Antibody mutations against the cryptochrome-1 photolyase-like domain

The target is the photolyase/cryptochrome alpha/beta domain of mouse Cryptochrome-1, a core protein of the circadian clock. The binder is an antibody Fv, with a heavy chain (HC) and a light chain (LC). Every structure and every binding outcome here is computed by a structure prediction model judging the interface; nothing is measured.

Target sequence: VNAVHWFRKGLRLHDNPALKECIQGADTIRCVYILDPWFAGSSNVGINRWRFLLQCLEDLDANLRKLNSRLFVIRGQPADVFPRLFKEWNITKLSIEYDSEPFGKERDAAIKKLATEAGVEVIVRISHTL

Starting design: VH: QVQLQESGPGLVAPSQSLSITCTVSGFSLTKKQVNWVRQPPGKGLEWLGMIEYGGNTEYNSALKSRLSISKDNSKSQVFLKMNSLHTDDTARYYCARQFLQFLDYWGQGTTLTVSS VL: DIVLTQSPASLSASVGETVTITCRASGNIFNNVAWYQQKQGKSPQLLVYYVDILEDGVPSRFSGSGSGTQYSLKINSLQPEDFGSYYCQHDDFDSLTFGGGTKLEIK

This is the structural model for those sequences.
């Protein structure tokens, strides 16, 4: 089983039920963060908030490397990125934390459709201790 | 205020070994990764290898048998060793700090000439 | 291993012109592309990363584009300080790969 865990807002290893389940069931796991076009270019987001995000991603990568893994930071739209990842990485499982916001729900529904079309099982879990 | 500076022997005979030191400041080697890159005269950039936060290394597969990268976190130093030198190893050698998947700060580089 | 092929290998242009440099990858590199500028006698400097994100302090006349296996760096209205060599780069998990370079010369 080749799995991907997609980090969105929970940039942490602890108290992450989706990640924990993904790890327990997979032969390989790759952790991905998708750098949204709206966030790219400091003019759309304050320079300090942008720098803070990048530092958080670097810290997450460092923690993942302690577990012999790494963070894959990929620039693009999720709907463009995931079909390529599913194919190139031979992915069969996608793990995410539930996102209750309307935009997140629409995005996740679109990604679940693409995953179904590629034969990828989607695991969604809720984190209550955030 | 981030700085990297390479120092090495300058001139080395064929078949001998190279040792280059990268001294860094403005960041910690426990929190940033460092790469080695070389550039032969008039030619392009060639990645040699890297050492990550915890000391694990990766190397250019074509050169792996001759390369060793190590570091001393307390001295803020990264070391490149290359064995069995030949004249094609003549180049400028750089160390560079890694930011995610890219090299955001580079040293000035140090020139190695391999000649009889 | 991913091979990055840059074109052209060299390019002559005048101040004020617009130039484009291309980088082709031998396989899918997932927008994990950076561009470096190297002025004569100096170290490379990061210019663009993740295809089109400018490093802090880089003039807006520089722009990146591309997807899949083909990527470009465009320099609008060339200035005297823009002449030098340009390299594309990809990080393939456990290794970094540079393109062969493009030397941008005046005239």
């Amino acid at each position: 089983v080749n799995a991907v865990h997609w980090f969105r807002k929970g940039l942490r290893l602890h108290d992450n039920p989706a990640l924990k389940e993904c790890i327990q069931g997979a032969d390989t796991i790759r952790c991905v963060y998708i750098l949204d076009p709206w966030f790219a270019g400091s003019s759309n987001v304050g320079i300090n908030r942008w720098r803070f995000l990048l530092q958080c991603l670097e810290d997450l990568d460092a923690n993942l490397r302690k577990l012999n893994s790494r963070l894959f930071v990929i620039r693009g739209q999720p709907a463009d990125v995931f079909p390529r990842l599913f194919k190139e990485w031979n992915i069969t499982k996608l793990s995410i934390e539930y996102d209750s916001e309307p935009f997140g729900k629409e995005r996740d529904a679109a990604i679940k459709k693409l995953a179904t079309e590629a034969g990828v099982e989607v695991i969604v879990r809720i984190s209550h201790t955030l | 205020q981030v700085q990297l500076q390479e120092s090495g022997p300058g001139l080395v005979a064929p078949s001998q070994s190279l040792s280059i030191t990268c001294t860094v400041s403005g960041f910690s080697l426990t929190k940033k990764q460092v790469n080695w890159v070389r550039q032969p005269p008039g030619k392009g950039l060639e990645w040699l290898g890297m050492i990550e936060y915890g000391g694990n290394t990766e190397y250019n597969s074509a050169l792996k048998s001759r390369l060793s990268i190590s570091k001393d976190n307390s001295k803020s130093q990264v070391f490149l060793k290359m064995n069995s030198l030949h004249t094609d190893d003549t180049a400028r050698y750089y160390c560079a700090r890694q930011f995610l998947q890219f090299l955001d700060y580079w040293g000035q580089g140090t020139t190695l000439t391999v000649s009889s | 291993d991913i091979v990055l092929t840059q074109s052209p290998a060299s390019l002559s242009a005048s101040v004020g012109e617009t130039v484009t440099i291309t980088c082709r990858a031998s396989g899918n590199i997932f927008n994990n592309v950076a561009w470096y500028q190297q002025k004569q006698g100096k170290s490379p400097q990061l210019l663009v990363y993740y295809v089109d994100i400018l490093e802090d302090g880089v003039p807006s006349r520089f722009s990146g584009s591309g997807s899949g296996t083909q990527y470009s760096l465009k320099i609008n209205s060339l200035q005297p300080e823009d002449f030098g060599s340009y390299y594309c780069q990809h990080d393939d998990f456990d290794s970094l790969t540079f393109g062969g370079g493009t030397k941008l010369e005046i005239k």

Numbering runs straight along each chain as shown, not by an antibody scheme. The target site combines helices (including Trp50, Leu54, Glu58, Asp61, Arg65, Arg84 and Glu88), strands (Leu35, Phe72 to Arg75) and loops (Phe39 to Gly41, Arg70, Leu71). It mixes greasy patches with many charges. Each step mutates the working design, which changes only when a step improves on it.

1. Q: HC Lys32 (CDR-H1) forms a salt bridge with target Glu58. HC Tyr53 (CDR-H2) hydrogen-bonds to target Asp61 and rests against Ala62 and Arg65. Tag the HC K32G/Y53P variant with one of: better, worse, tie.
A: Worse, by prediction; the working design stays. Neither new residue keeps a steady target contact, and the modelled binder settles in a different pose. Glycine has no charge to offer Glu58 and proline no hydroxyl for Asp61, so both losses may contribute.

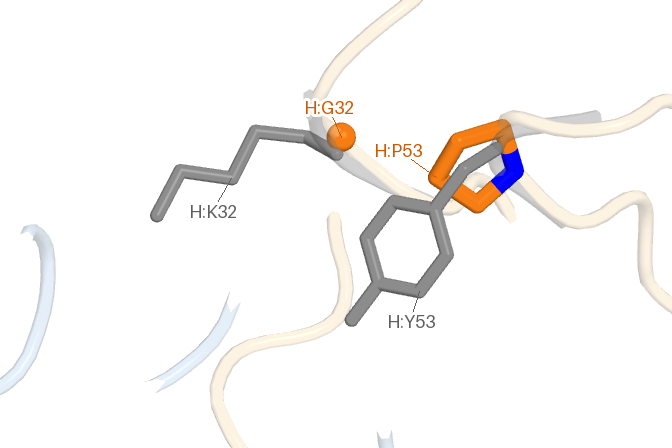
HC K32G/Y53P, old binder laid onto the new pose, with the old side chains gray and the new ones orange; target residues would be blue, but none is close enough to be drawn. These views use one predicted model apiece and draw its polar contacts as dashes; a bond that most other predictions lack is treated as absent in the text.

2. Q: HC Glu52 (CDR-H2) lies against target Arg65, and HC Phe99 (CDR-H3) covers target Leu54 and Glu58. In what direction, if any, would HC E52L/F99L move binding to the target?
A: Upward, the model predicts, so this becomes the working design. Leu52 still lies against Arg65, while Leu99 makes only slight contact with Leu54 and Glu58. HC Leu100 gains contact with target Val73. These modest changes don't clearly explain the gain.

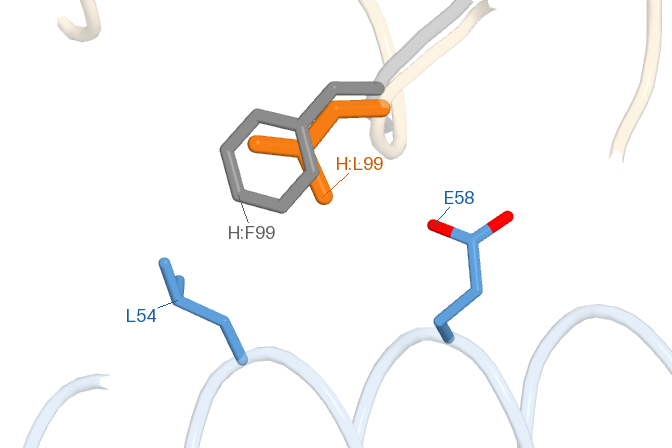
HC F99L, with target Leu54 and Glu58.

3. Q: LC Phe30 (CDR-L1) covers target Arg84, Leu85 and Glu88, and LC Phe93 (CDR-L3) sits on target Phe72. Tell me whether LC F30K/F93L leaves the binder binding the target better or worse than the working design.
A: Neither; predicted binding looks about equal, and the working design stays. Lys30 forms a salt bridge with Glu88, and Leu93 keeps its place on Phe72. HC Gln33 loses its contacts with target Arg65. The new charge pair plausibly makes up for lost aromatic surface.

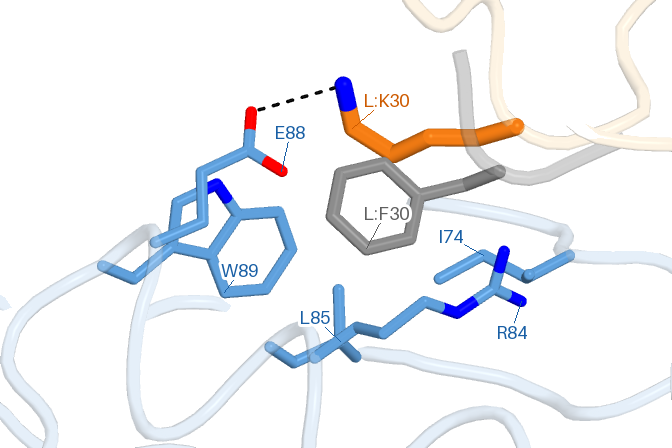
LC F30K, with target Arg84, Leu85, Glu88 and neighbors.

4. Q: HC Gln101 (CDR-H3) lightly touches target Arg70, Phe72 and Val73, while LC Ile53 (CDR-L2) rests on target Trp50 and Arg75. Would you be able to tell me whether HC Q101W with LC I53Y damages the interface?
A: Yes, predicted binding suffers badly; the working design stays. The model can't place this variant with confidence, so its new contacts can't be read. Both replacements are bulkier, and crowding is a possible cause, but the pair can't be separated.

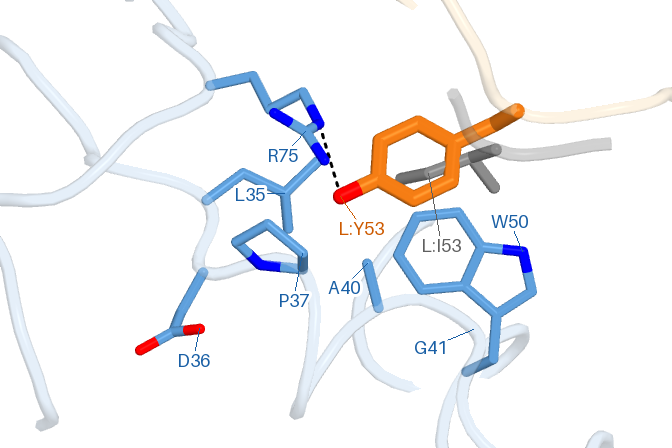
LC I53Y, with target Trp50, Arg75, Ala40 and neighbors.

5. Q: LC Phe30 covers target Arg84, Leu85 and Glu88; LC Phe93 sits on target Phe72; LC Asp94 (CDR-L3) forms salt bridges with target Arg65 and Arg70. Tag the LC F30L/F93G/D94T variant with one of: better, worse, tie.
A: Tie, by prediction; the working design stays. Leu30 rests on Leu85 and Trp89, Gly93 only grazes Arg70, and Thr94 has no steady contact. HC Leu99 now sits firmly on Leu54 and Glu58, which may offset some of the losses.

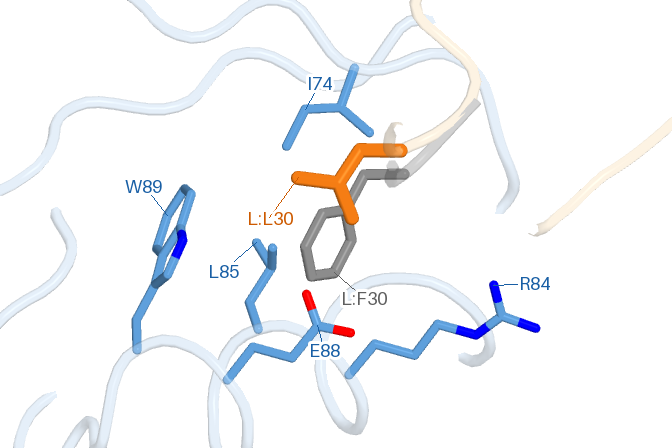
LC F30L, with target Leu85, Trp89 and neighbors.

6. Q: LC Asn28 (CDR-L1) lies against target Glu88, and LC Phe93 covers target Phe72. In what direction, if any, would LC N28G/F93V move binding to the target?
A: Upward, in the prediction, and this becomes the working design. Gly28 and Val93 both touch the target only slightly. Elsewhere, the LC Ile29 backbone hydrogen-bonds to target Arg84 and LC Phe30 reaches Ile74, but HC Gln33 loses Arg65. The gain may come from this resettling of the first light-chain loop.

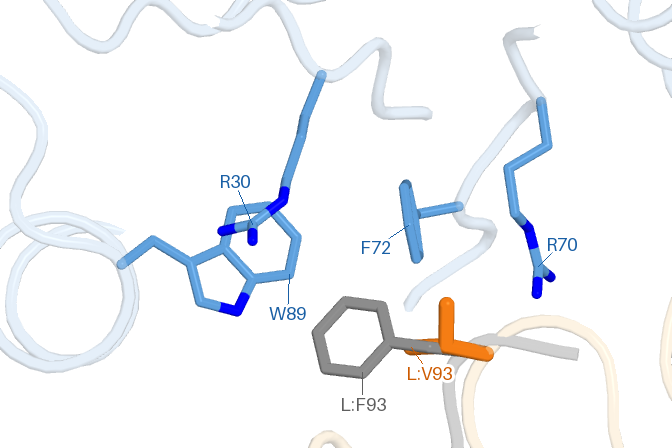
LC F93V, with target Arg70, Phe72 and neighbors.

7. Q: LC Phe30 now touches target Ile74, Arg84, Leu85, Glu88 and Trp89. LC Tyr50 (CDR-L2) covers target Leu35, Val73 and Arg75. Tell me whether LC F30M/Y50F leaves the binder binding the target better or worse than the working design.
A: Neither; the model expects about equal binding, and the working design stays. Met30 keeps every neighbor but Trp89, and Phe50 keeps all three of its own. Both replacements are also large and greasy, which probably explains the small effect.

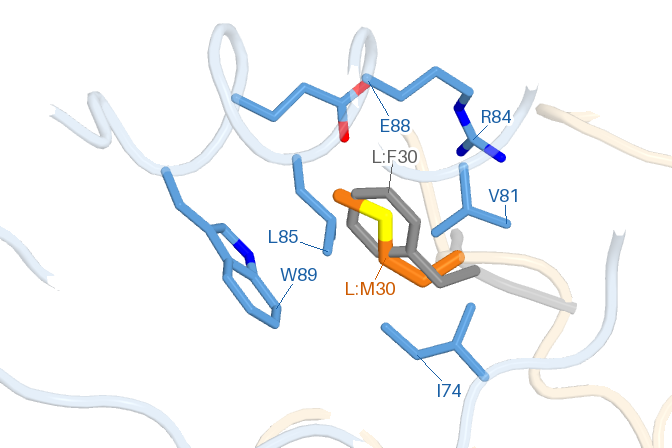
LC F30M, with target Ile74, Arg84, Leu85, Glu88 and neighbors.

8. Q: HC Tyr53 hydrogen-bonds to target Asp61 and rests on Ala62 and Arg65, while LC Phe30 fills its spot among target Ile74, Arg84, Leu85, Glu88 and Trp89. Would you be able to tell me whether HC Y53F with LC F30Y damages the interface?
A: Yes, binding likely suffers, by prediction; the working design stays. Phe53 meets Ala62 and Lys66 but has no hydroxyl for Asp61. Tyr30 gains hydrogen bonds to Glu88 and Trp89, yet LC Asp94 loses its salt bridge with Arg65. The lost Asp61 bond is a plausible cause, not an isolated one.

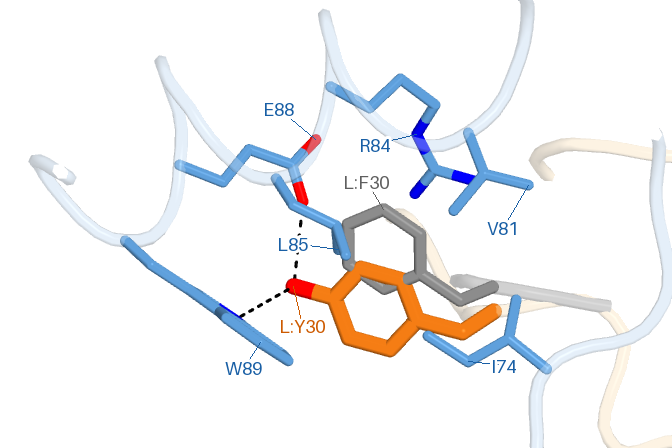
LC F30Y, with target Arg84, Leu85, Glu88, Trp89 and neighbors.

9. Q: LC Phe30 sits in the same greasy and charged spot. LC Tyr49 (framework) hydrogen-bonds to target Trp50 and rests on Leu54, and LC Asp52 (CDR-L2) forms a salt bridge with target Arg75. Tag the LC F30D/Y49S/D52E variant with one of: better, worse, tie.
A: Worse, and by a large predicted margin; the working design stays. Asp30 pairs with Arg84 but lies near the like charge of Glu88. Ser49 touches nothing steadily, while Glu52 keeps the Arg75 salt bridge. Repulsion at Glu88 may contribute, though three mutations share the result.

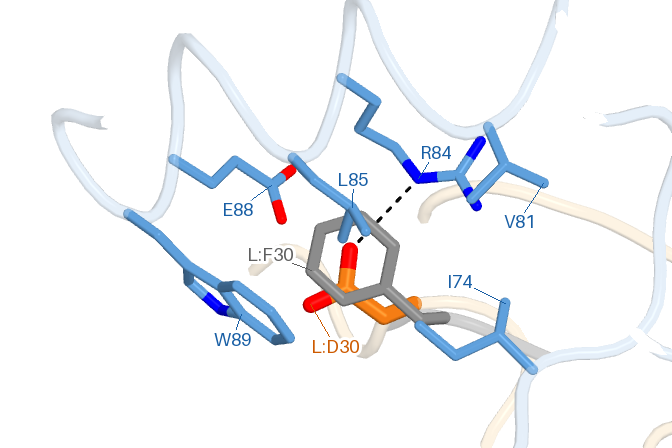
LC F30D, with target Arg84, Leu85, Glu88 and neighbors.

10. Q: LC Gly28 only grazes target Arg84 and Glu88, LC Tyr50 covers target Leu35, Val73 and Arg75, and LC Val51 (CDR-L2) has no steady contact. In what direction, if any, would LC G28Y/Y50W/V51L move binding to the target?
A: Upward, the model predicts, and this becomes the working design. Tyr28 now rests on Arg84 and Glu88, Trp50 adds Trp50 and Leu54 of the target to its old neighbors, and Leu51 reaches Arg75. Larger side chains cover more of the target, a likely reason, though the three aren't separated.

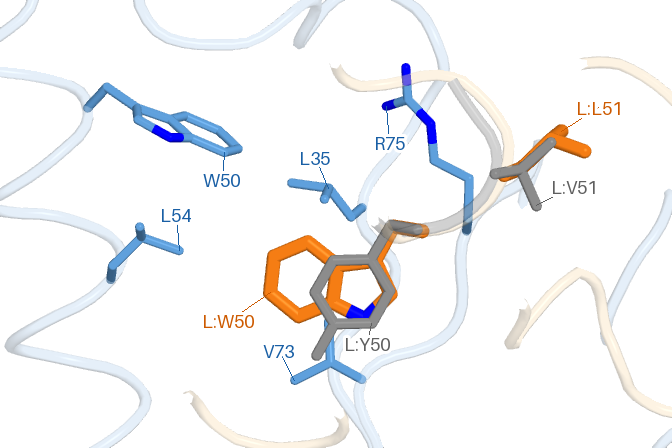
LC Y50W/V51L, with target Leu35, Trp50, Leu54, Val73 and Arg75.

11. Q: LC Asp52 forms a salt bridge with target Arg75, and LC Asp94 with target Arg65 and Arg70. Tell me whether LC D52E/D94E leaves the binder binding the target better or worse than the working design.
A: Neither; predicted binding looks about equal, and the working design stays. Glu52 keeps its salt bridge, but Glu94 has no steady contact. The LC Val93 backbone gains a hydrogen bond to Arg70, which may partly compensate.

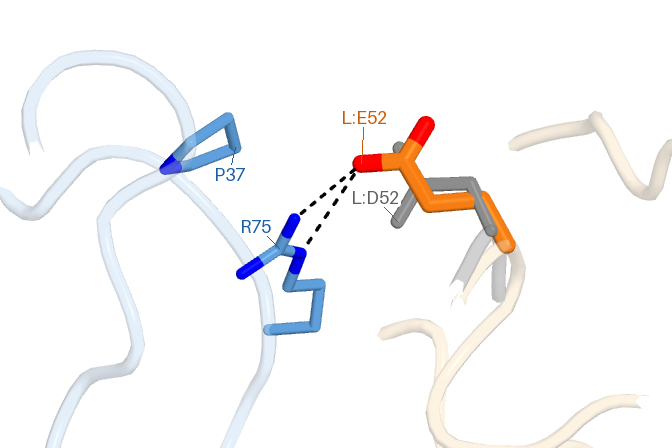
LC D52E, with target Arg75 and Pro37.

12. Q: HC Leu100 (CDR-H3) nestles against target Leu57, Glu58 and Asp61, and LC Tyr28 rests on target Arg84 and Glu88. Would you be able to tell me whether HC L100E with LC Y28N damages the interface?
A: Yes, predicted binding suffers heavily; the working design stays. The binder shifts to a different pose, where Glu100 pairs with Arg84 and Asn28 meets Glu58. An acid at position 100 would probably be repelled by Glu58 and Asp61 in the old pose.

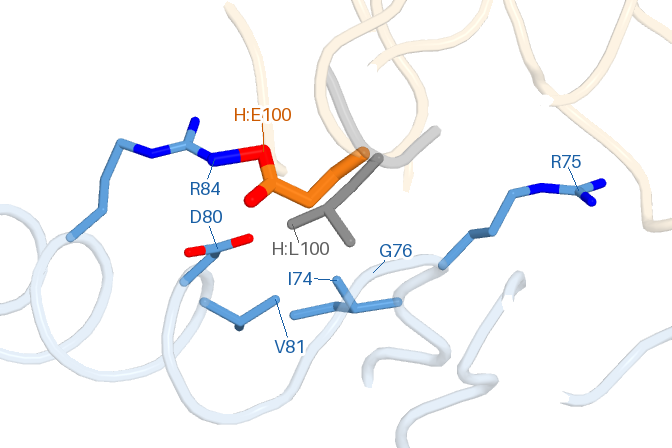
HC L100E, old binder laid onto the new pose, with target Ile74, Arg84 and neighbors.

13. Q: HC Leu99 sits on target Leu54 and Glu58, and LC Asp56 (CDR-L2) hydrogen-bonds to target Ser42. Tag the variant with HC L99R and LC D56N with one of: better, worse, tie.
A: Tie, by prediction; the working design stays. Arg99 and Asn56 make only slight contacts, with Leu54 and Glu58 and with Arg51 respectively. LC Trp50 loses Arg75 and LC Val93 loses Phe72. The contacts alone would suggest a loss, so they don't explain the tie.

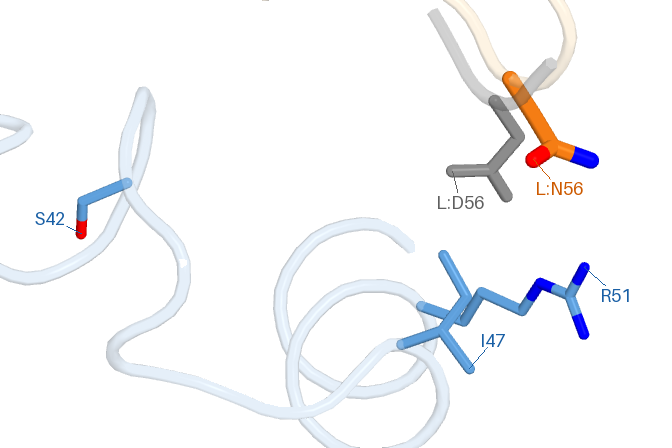
LC D56N, with target Ser42, Ile47 and Arg51.

14. Q: HC Leu100 nestles against target Leu57, Glu58 and Asp61, and LC Phe30 covers target Arg84, Leu85 and Glu88. In what direction, if any, would HC L100A with LC F30Y move binding to the target?
A: Downward, and far, in the prediction; the working design stays. Ala100 only brushes Glu58, while Tyr30 keeps Arg84 and Leu85, adds Ile74 and hydrogen-bonds to Glu88. Alanine is too small to replace leucine's greasy surface, which is the likelier loss.

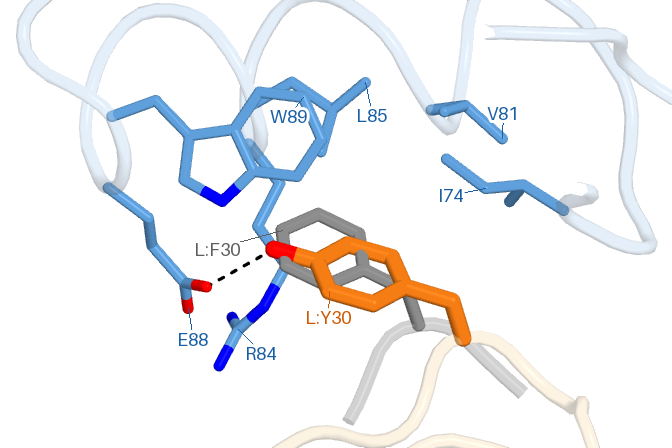
LC F30Y, with target Ile74, Arg84, Leu85, Glu88 and neighbors.

15. Q: HC Leu52 just reaches target Arg65, and LC Tyr49 hydrogen-bonds to target Trp50 and rests on it. Tell me whether HC L52Q with LC Y49N leaves the binder binding the target better or worse than the working design.
A: Neither; the model expects about equal binding, and the working design stays. Gln52 lies more fully on Arg65, but Asn49 has no steady contact. LC Trp50 gains a hydrogen bond to the backbone of target Val73, which may help balance the loss.

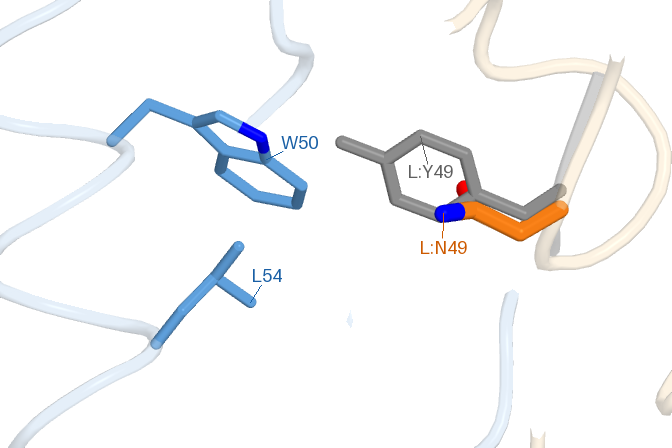
LC Y49N, with target Trp50 and Leu54.

16. Q: LC Leu51 rests on target Arg75, and LC Asp94 forms salt bridges with target Arg65 and Arg70. Would you be able to tell me whether LC L51Q/D94E damages the interface?
A: No, binding likely holds, by prediction; the working design stays. Neither Gln51 nor Glu94 keeps a steady contact. The LC Val93 backbone again hydrogen-bonds to Arg70, and LC Asp56 moves onto Ile47, so neighbors may take up the slack.

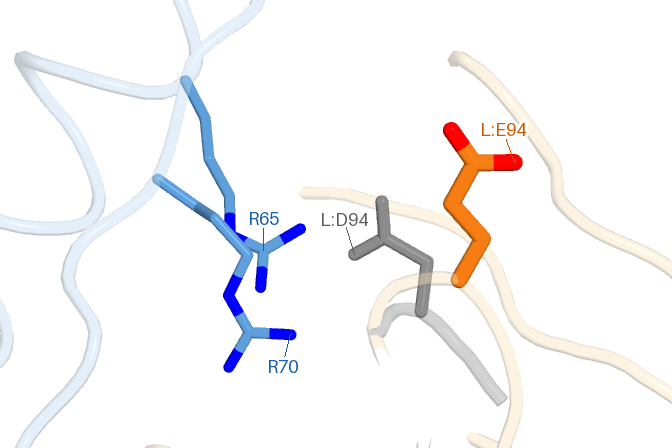
LC D94E, with target Arg65 and Arg70.

17. Q: HC Gln101 hydrogen-bonds to the backbone of target Val73. LC Phe30 covers target Arg84, Leu85 and Glu88, and LC Trp50 spans target Leu35, Trp50, Leu54, Val73 and Arg75. Tag the variant with HC Q101Y and LC F30H/W50Y with one of: better, worse, tie.
A: Worse, by prediction; the working design stays. Tyr101 turns to Asp61, Arg65 and Arg70, and His30 hydrogen-bonds to Glu88. Tyr50 gives up Trp50 and Leu54 of the target. That smaller aromatic surface may matter, but the three mutations can't be told apart.

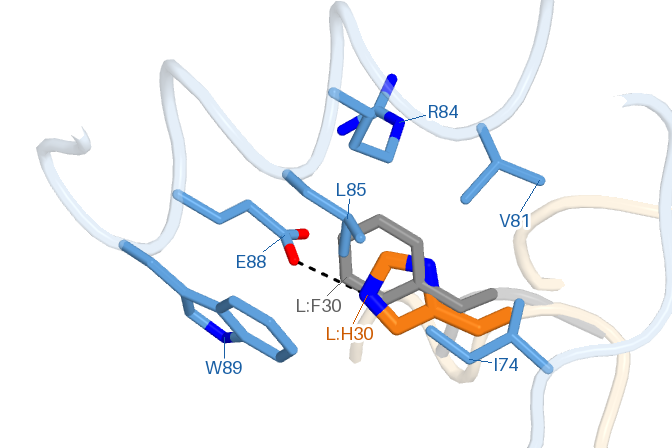
LC F30H, with target Arg84, Leu85, Glu88 and neighbors.

The best design overall is the working design from step 10, predicted to bind far better than the start. It carries HC E52L/F99L and LC N28Y/Y50W/V51L/F93V.

Final design: VH: QVQLQESGPGLVAPSQSLSITCTVSGFSLTKKQVNWVRQPPGKGLEWLGMILYGGNTEYNSALKSRLSISKDNSKSQVFLKMNSLHTDDTARYYCARQLLQFLDYWGQGTTLTVSS VL: DIVLTQSPASLSASVGETVTITCRASGYIFNNVAWYQQKQGKSPQLLVYWLDILEDGVPSRFSGSGSGTQYSLKINSLQPEDFGSYYCQHDDVDSLTFGGGTKLEIK

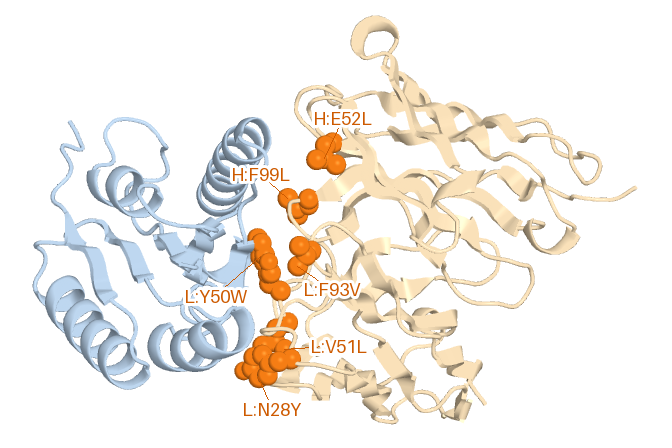
The whole final complex, target pale blue and binder pale orange, with the side chains that differ from the start as orange spheres.

What this target wants from a binder

The predictions favor a greasy heavy-chain contact beside a charged helix. At HC 100, leucine suits Leu57 and its acidic neighbors; alanine and glutamate both fall in steps with large losses, though each has a partner mutation. Keep HC Tyr53, whose hydrogen bond to Asp61 is missing in both losing variants, and HC Lys32, which pairs with Glu58. HC Gln101 is best left alone, since both aromatic replacements sit in losing steps.

On the light chain, position 50 wants a broad aromatic: phenylalanine holds level in its step, and tryptophan arrives with a gain. Position 52 wants an acid for Arg75. Position 30 accepts leucine, methionine or even lysine in tied steps, whereas tyrosine, histidine and aspartate appear only in losing ones, never alone.

Other positions look forgiving. LC 93 does well with a small greasy residue, and LC 94 can lose its salt bridges without a predicted cost. HC 52, HC 99 and LC 51 tolerate polar or charged replacements in tied steps. Avoid placing acids near Glu58, Asp61 or Glu88, and be wary of added bulk at HC 101 and LC 53. Because every step joins mutations, single changes are the natural next test.